# A nanobody against the helical face of FliJ

The surface this nanobody covers lies on the helices of FliJ, a flagellar export protein from Palleronia pelagia. It combines a basic stretch, where arginines flank a histidine, with a patch of mostly nonpolar side chains from later in the sequence.

Target sequence: MSGRRDGNLAGMADLAGMIRDSELAKVARTLQHMARIEADIARLRDSLARRGAEGDLDAARQTGMDLVWAGQVDAQIRRKLGQLAALRASHEAALSDARRAFGRAEVLSKLSEAARQGKRR

Starting nanobody: EVQLVESGGGLVQPGGSLRLSCAASGFTISDDIMAWFRQAPGKEREGVSGIDAYDGGTYYADSVKGRFTISSDNAKNTVYLQMNSLRPEDTAVYYCARSLSFGDNPLSRGSIDYWGKGTLVTVSS

Computed backbone of the complex, before any changes:
Amino acid sequence: MSGRRDGNLAGMADLAGMIRDSELAKVARTLQHMARIEADIARLRDSLARRGAEGDLDAARQTGMDLVWAGQVDAQIRRKLGQLAALRASHEAALSDARRAFGRAEVLSKLSEAARQGKRR
Amino acid sequence: EVQLVESGGGLVQPGGSLRLSCAASGFTISDDIMAWFRQAPGKEREGVSGIDAYDGGTYYADSVKGRFTISSDNAKNTVYLQMNSLRPEDTAVYYCARSLSFGDNPLSRGSIDYWGKGTLVTVSS
Repeated sequence: MSGRRDGNLAGMADLAGMIRDSELAKVARTLQHMARIEADIARLRDSLARRGAEGDLDAARQTGMDLVWAGQVDAQIRRKLGQLAALRASHEAALSDARRAFGRAEVLSKLSEAARQGKRR
Repeated sequence: EVQLVESGGGLVQPGGSLRLSCAASGFTISDDIMAWFRQAPGKEREGVSGIDAYDGGTYYADSVKGRFTISSDNAKNTVYLQMNSLRPEDTAVYYCARSLSFGDNPLSRGSIDYWGKGTLVTVSS
């Protein structure tokens, strides 16, 4: 009875550790994707700023095509900001899940360790 | 630079099979969710199949379940779509896509941050 319970606790602790690692990987992936989108937005904003400065110095380049282009870049930025907001929400959920998985793995590891130490006594 | 290059499209008779490939470069597919979408003439681009290469989870649109199989070869950084029992309504341009990691539906167009150029599949007698 005790040996089977100890083996079950060890198996449960191993599984909980694997779940914790999976949840941490999800957190890392959302961070990576947020950073990717933030860099894209920064690049697009820098593109608008550079073109605007050049347009001020070259009036012949201030055509309807510049306005269309700027509108298209603005639309891309708005879309990416929406994606970033969704990623931030997903990241908060992933953090919450990871904290629960981490806590469960810690508890099962301590219970498994205590069962082993009690058995040795 | 991110690139997604689709290949394997072509003309096939109803009931036939094709295997599409998507070679990725500029990122590692095992860190991302990859998807196939398709667009038939006059229709919106729709999700077909997806794979989370990290945990091997796969997703299929109801219209292709049991006929299409998505897979990946992480060593070749390539995603595949095996299409069996093809029907005329499967005729479309097929796009490989990289999906952002939000929600549990990688077949949403809103989750896609990079699209391939597409490969044409025609199913006709």

Residues are numbered sequentially along each chain, without an antibody numbering scheme. All structures and outcomes here come from computation, and none from experiment.

At the start, binder Asp52 in CDR2 forms a salt bridge with target Arg29, while binder Asp32 in CDR1 and Asp113 in CDR3 pair with target Arg36. Binder Leu100, also in CDR3, rests on target His33, Ile37, Gln83 and Leu87. Each mutant is built on and compared with the incumbent, the best design so far. All edits are to the binder.

## CDR1 and the middle of CDR3

In silico, the affinity of the D31N, F102Y mutant falls far below that of the starting design. Binder Asp31 in CDR1 only grazes target Arg29 and His33, while Phe102 in CDR3 sits on target Ala86 and Leu87. The mutant has no reliable pose, and the lost charge cannot be separated from the added hydroxyl.

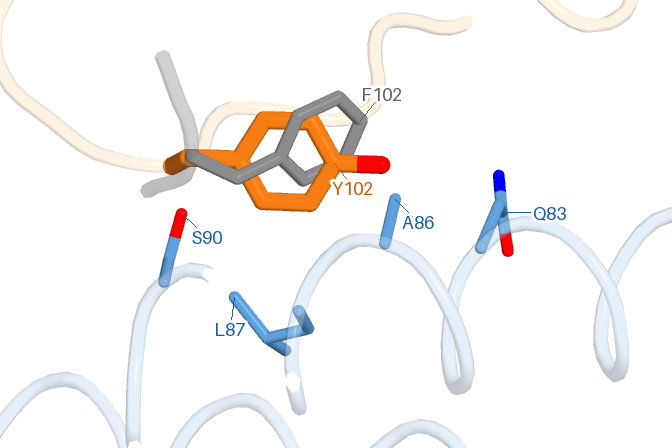
F102Y beside target Gln83, Ala86, Leu87 and Ser90, with the old side chain gray, the new one orange and target residues blue. Only one of the repeated predictions is pictured each time, with dashes for its possible hydrogen bonds; the text follows the consensus of the predictions, so the two can differ.

With D31P, predicted binding is compromised. No dependable pose emerges, and the faint contacts of Asp31 explain little. Proline may constrain CDR1 unfavorably, or the negative charge may matter near this basic surface.

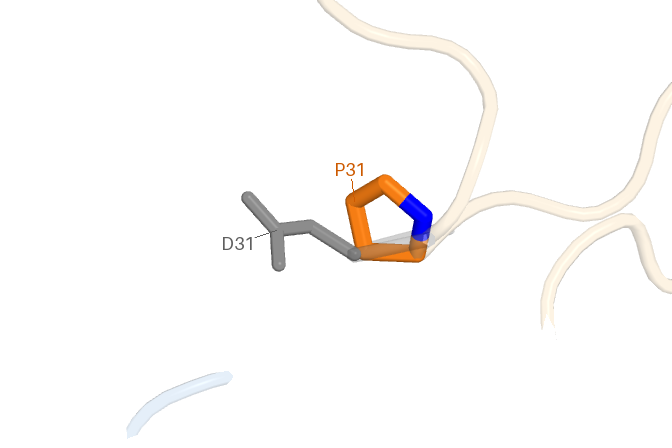
D31P, with no target residue close enough to draw.

The next mutant carries S101D, and its computed affinity decreases. Binder Ser101 in CDR3 lies against target Arg29 and makes a backbone hydrogen bond with His33. Aspartate might seem a natural partner for arginine, but the model cannot place this mutant confidently. Partly burying a carboxylate may cost more than the attraction repays.

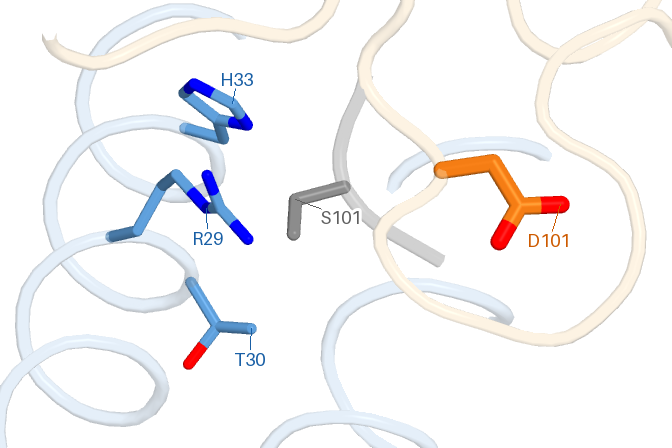
S101D laid onto the incumbent's pose, near target Arg29, Thr30 and His33.

What S101L does to predicted binding is improve it. Leucine keeps both of serine's contacts, adds packing on target Thr30 and gains a backbone hydrogen bond with Ser90. Target Arg29 also picks up a backbone hydrogen bond with binder Asp31 and packing from Tyr54. A larger nonpolar side chain probably covers the aliphatic parts of Arg29 and Thr30 better. This mutant becomes the incumbent.

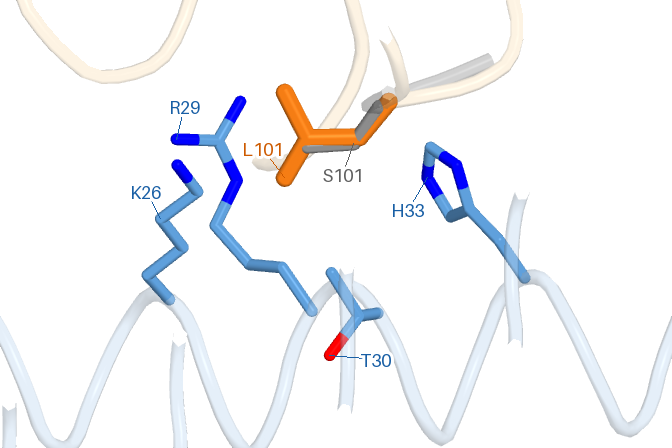
S101L among target Lys26, Arg29, Thr30 and His33.

## CDR2 and CDR3 across the helices

For Y54M with F102I, modelled affinity is on par with the incumbent. In CDR2, methionine keeps Tyr54's contact with target Arg29 but gives up Ala25. Isoleucine covers target Gln83, Ala86 and Leu87 as Phe102 does, suggesting that this patch needs no aromatic ring. Binder Asp31 and Leu101 lose their contacts with Arg29, and Leu101 its bond with Ser90. Neither edit is kept.

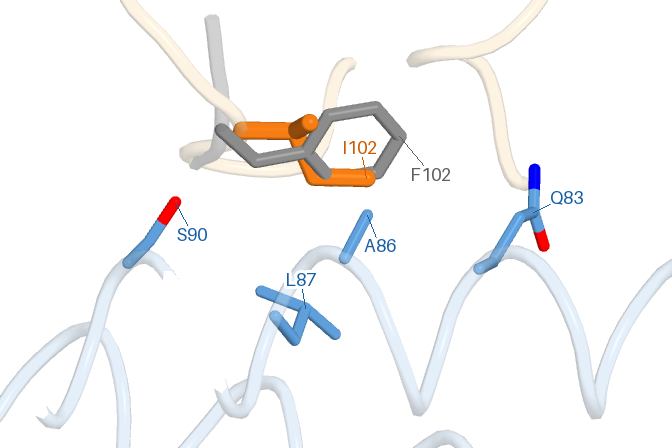
F102I beside target Gln83, Ala86, Leu87 and Ser90.

If Y54F and D113T are made, binding is expected to suffer badly. The pose becomes uncertain. Phenylalanine retains the ring that lies on target Ala25 and Arg29, whereas threonine cannot reproduce Asp113's salt bridge with target Arg36. That loss may outweigh any relief from removing a negative charge near target Asp40, though neither edit is tested alone.

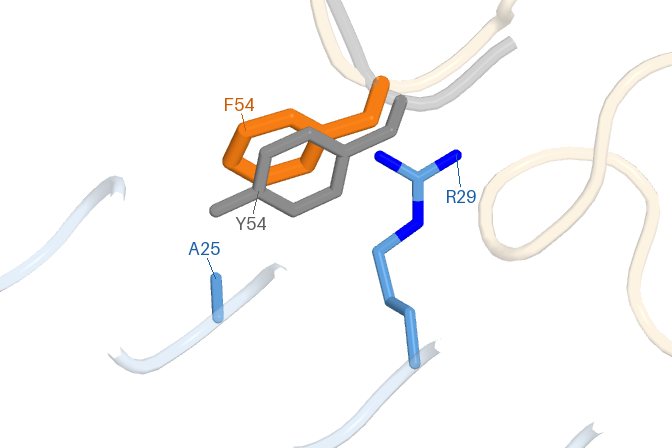
Y54F laid onto the incumbent's pose, near target Ala25 and Arg29.

Y54A with F102W brings a large decrease in computed affinity. Alanine strips away the ring covering target Ala25 and Arg29, and tryptophan adds bulk where Phe102 meets Gln83, Ala86 and Leu87. With no trustworthy pose, either could be responsible.

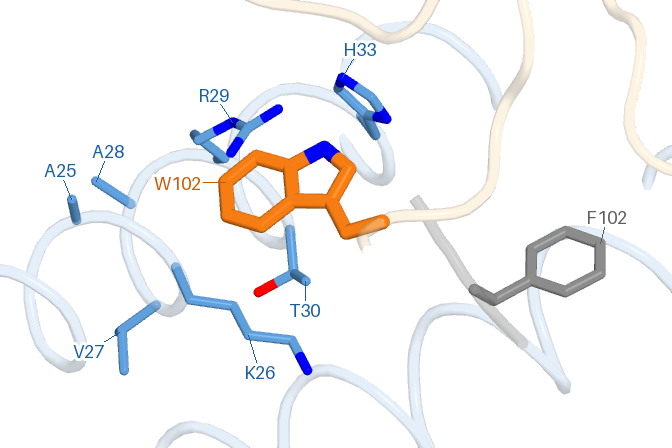
F102W laid onto the incumbent's pose, with target residues including Lys26, Arg29, Thr30 and His33.

Combining L101R and F102L sharply reduces predicted binding. Arginine brings a positive charge to where Leu101 lies on target Arg29 and Thr30, and leucine shrinks the side chain on the Ala86 and Leu87 patch. Repulsion is a plausible cause, but the pose is unresolved and the edits come together.

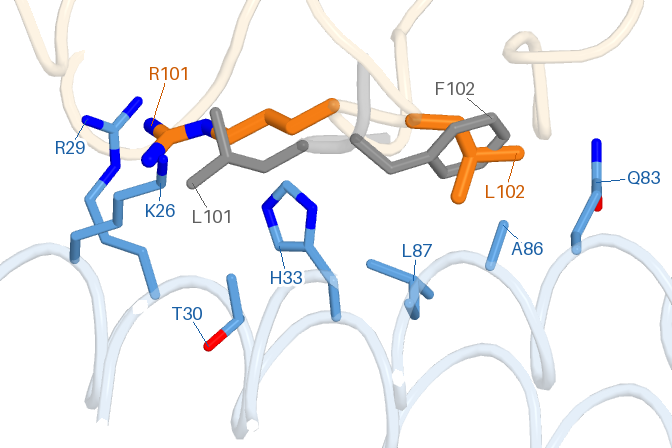
L101R and F102L laid onto the incumbent's pose, near target Arg29, Thr30, His33, Ala86 and Leu87.

In silico, affinity declines for F102Y with I112T. Tyr102 still lies on target Ala86 and Leu87 but no longer on Gln83. In CDR3, Thr112 preserves Ile112's backbone hydrogen bond with Gln83. Binder Asp113 also loses its unfavorable approach to target Asp40, which should help, so the contacts explain the decline only partly. Both edits add polarity, which may suit this patch poorly.

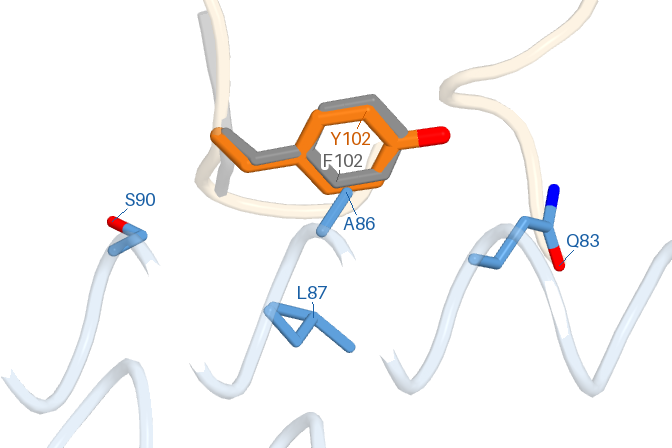
F102Y beside target Gln83, Ala86, Leu87 and Ser90.

## CDR1 beside His33

With D32Y and I33V, binding is predicted to improve. Binder Asp32 gives up a salt bridge with target Arg36 and a hydrogen bond with His33, and the new tyrosine packs against His33 instead. Binder Ile33 only brushes Arg29, and valine makes no lasting contact. The ring is the more visible change, but the credit belongs to the pair, and both are carried forward.

The surrounding interface rearranges. Binder Ser30 replaces Asp31 in backbone hydrogen bonding with target Arg29, Asp31 bonds with His33, and Asp55 gains a hydrogen bond with Ser22. Binder Arg98 stops packing on the like-charged target Arg36. In the new incumbent, Leu101 and Phe102 have roughly traded places: the leucine lies on target Ala86 and Leu87, and the phenylalanine on Lys26, Arg29 and His33.

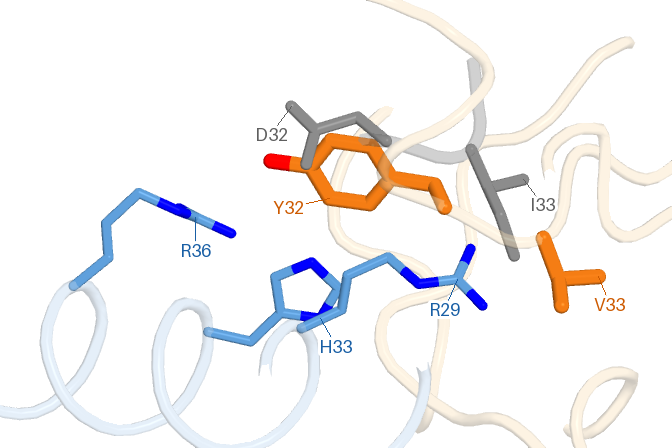
D32Y and I33V near target Arg29, His33 and Arg36.

The D31Y, F102R mutant shows a steep drop in computed affinity. Tyrosine adds bulk where Asp31 makes its backbone hydrogen bond with target His33. Arginine puts a positive charge where Phe102 meets Lys26 and Arg29, a likely source of repulsion, although no firm pose is available to check this.

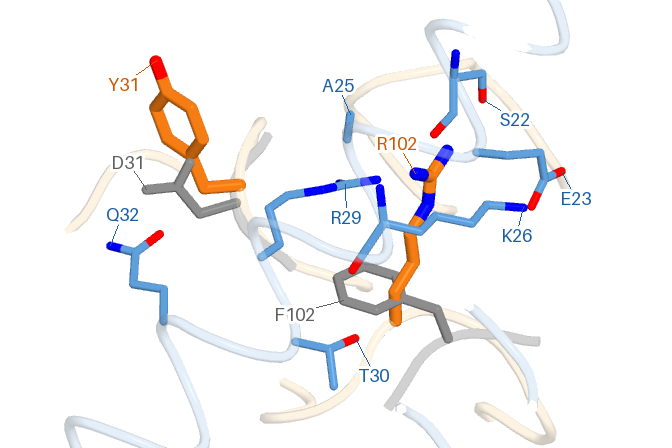
F102R and D31Y laid onto the incumbent's pose, with target residues including Ser22, Lys26, Arg29 and Gln32.

## CDR2 at Arg29

D52N greatly reduces predicted binding. Asparagine has nearly the shape of binder Asp52 but lacks the charge for its salt bridge with target Arg29, and the mutant has no convincing pose. This single edit suggests that the charge itself anchors CDR2.

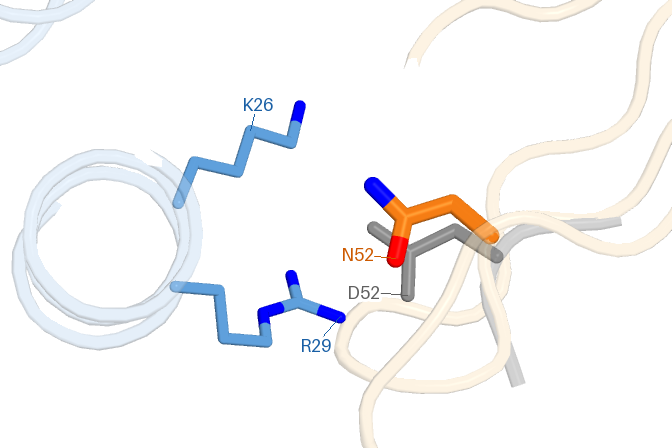
D52N laid onto the incumbent's pose, near target Lys26 and Arg29.

For D52N with Y54F, modelled affinity is also far below the incumbent's. The salt bridge is again removed, along with the hydroxyl of the ring on target Ala25 and Arg29, and the pose stays uncertain. Since D52N alone is so costly, little can be read into Y54F.

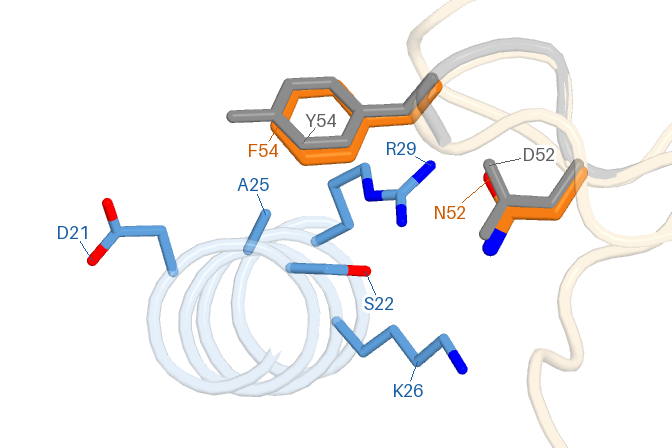
Y54F and D52N laid onto the incumbent's pose, with target residues including Ser22, Ala25, Lys26 and Arg29.

If D52V and I112L are made, predicted binding is severely compromised. Valine offers target Arg29 no charge, while Ile112 by now has only a glancing contact with Gln83. No reliable pose forms. The result fits a need for the Asp52 salt bridge, though I112L may contribute.

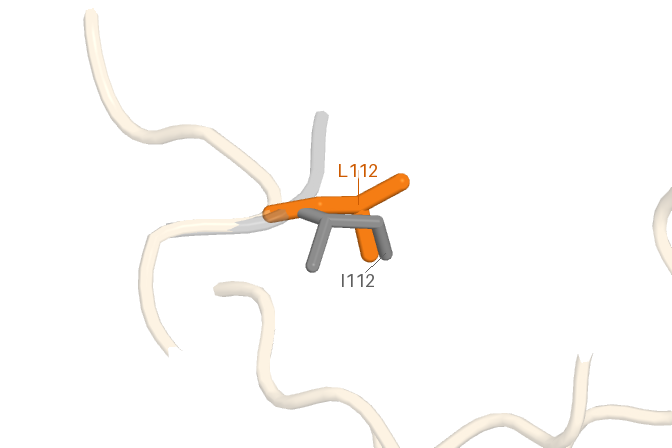
I112L laid onto the incumbent's pose, with no target residue close enough to draw.

## CDR3 between Lys26 and Leu87

With F102Y alone, computed affinity decreases sharply. Binder Phe102 lies against target Lys26, Arg29 and His33, and adding one hydroxyl leaves the mutant without a dependable pose. The site may lack room or a hydrogen-bonding partner for it.

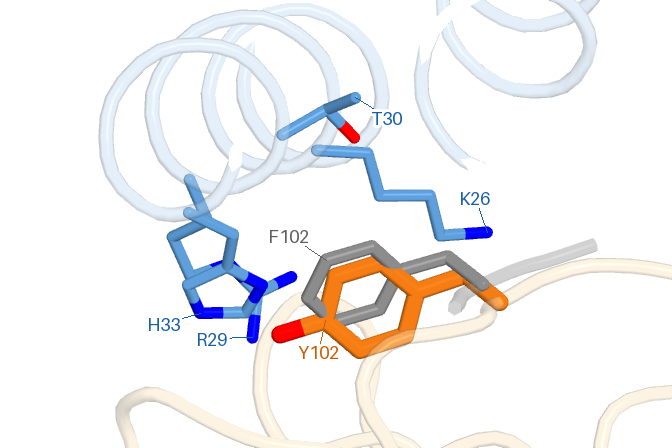
F102Y laid onto the incumbent's pose, near target Lys26, Arg29, Thr30 and His33.

F102L reduces predicted binding by a wide margin. Leucine is nonpolar but has no flat face to present to target Lys26, Arg29 and His33, and its placement is uncertain. An aromatic ring, which can interact favorably with cations, may matter more here than on the patch where isoleucine was tolerated.

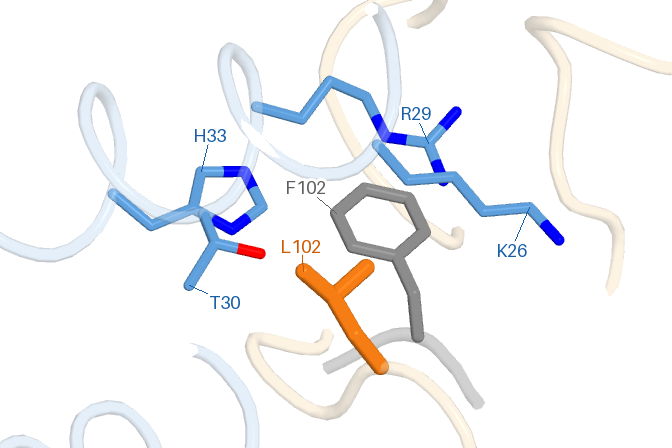
F102L near target Lys26, Arg29, Thr30 and His33.

In silico, L101S with I112P leaves affinity far below the incumbent's. Restoring serine removes the leucine from target Ala86 and Leu87, and proline may distort CDR3 near Gln83. The loss agrees with the earlier preference for leucine, but the pose is unsettled and the two effects cannot be separated.

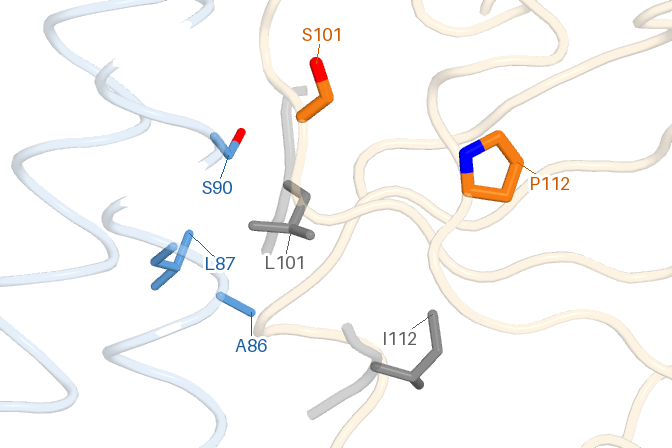
L101S and I112P near target Ala86, Leu87 and Ser90.

With Y32D and F102W, binding is expected to be heavily compromised. Restoring aspartate takes the binder's ring off target His33, and tryptophan may be too large for the space by Lys26 and Arg29. No credible pose results, so this pair does not isolate the value of Tyr32.

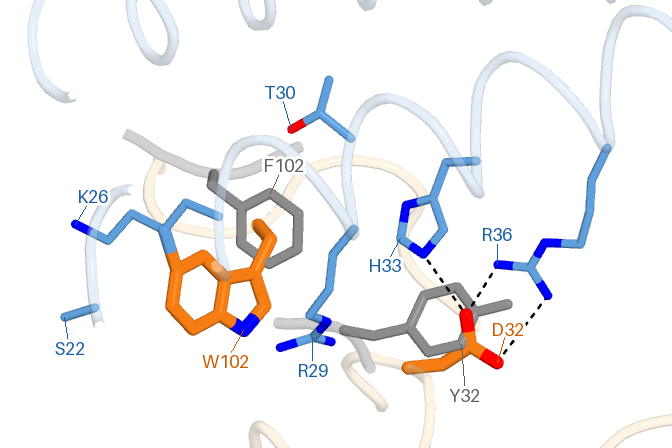
F102W and Y32D near target Ser22, Lys26, Arg29, Thr30, His33 and Arg36.

## The whole interface

The best design carries D32Y, I33V and S101L. It is predicted to bind far better than the start, with moderate confidence in the modelled interface.

Final nanobody: EVQLVESGGGLVQPGGSLRLSCAASGFTISDYVMAWFRQAPGKEREGVSGIDAYDGGTYYADSVKGRFTISSDNAKNTVYLQMNSLRPEDTAVYYCARSLLFGDNPLSRGSIDYWGKGTLVTVSS

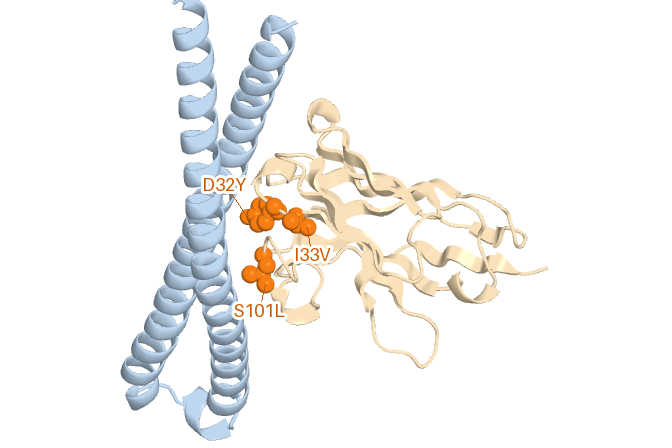
The final complex, with the target pale blue, the binder pale orange and side chains that differ from the start as orange spheres.

The predictions favor a binder that meets FliJ's basic residues with both acids and rings. The clearest preferences, each backed by single edits, are Asp52 opposite target Arg29, phenylalanine at 102 against Lys26, Arg29 and His33, and leucine at 101, which ends up beside Leu100 on the Leu87 patch. Tyr32 on target His33 is favored together with Val33. Binder Tyr54 on Ala25 and Arg29, Asp55 paired with Lys26 and Asp113 paired with Arg36 complete the modelled interface, though their separate contributions are untested.

The predictions argue against neutralizing Asp52, putting proline at 31 or aspartate at 101, and replacing Phe102 with tyrosine or leucine in this pose. Arginine at 101 or 102 and tryptophan at 102 also fare badly, though only in paired edits.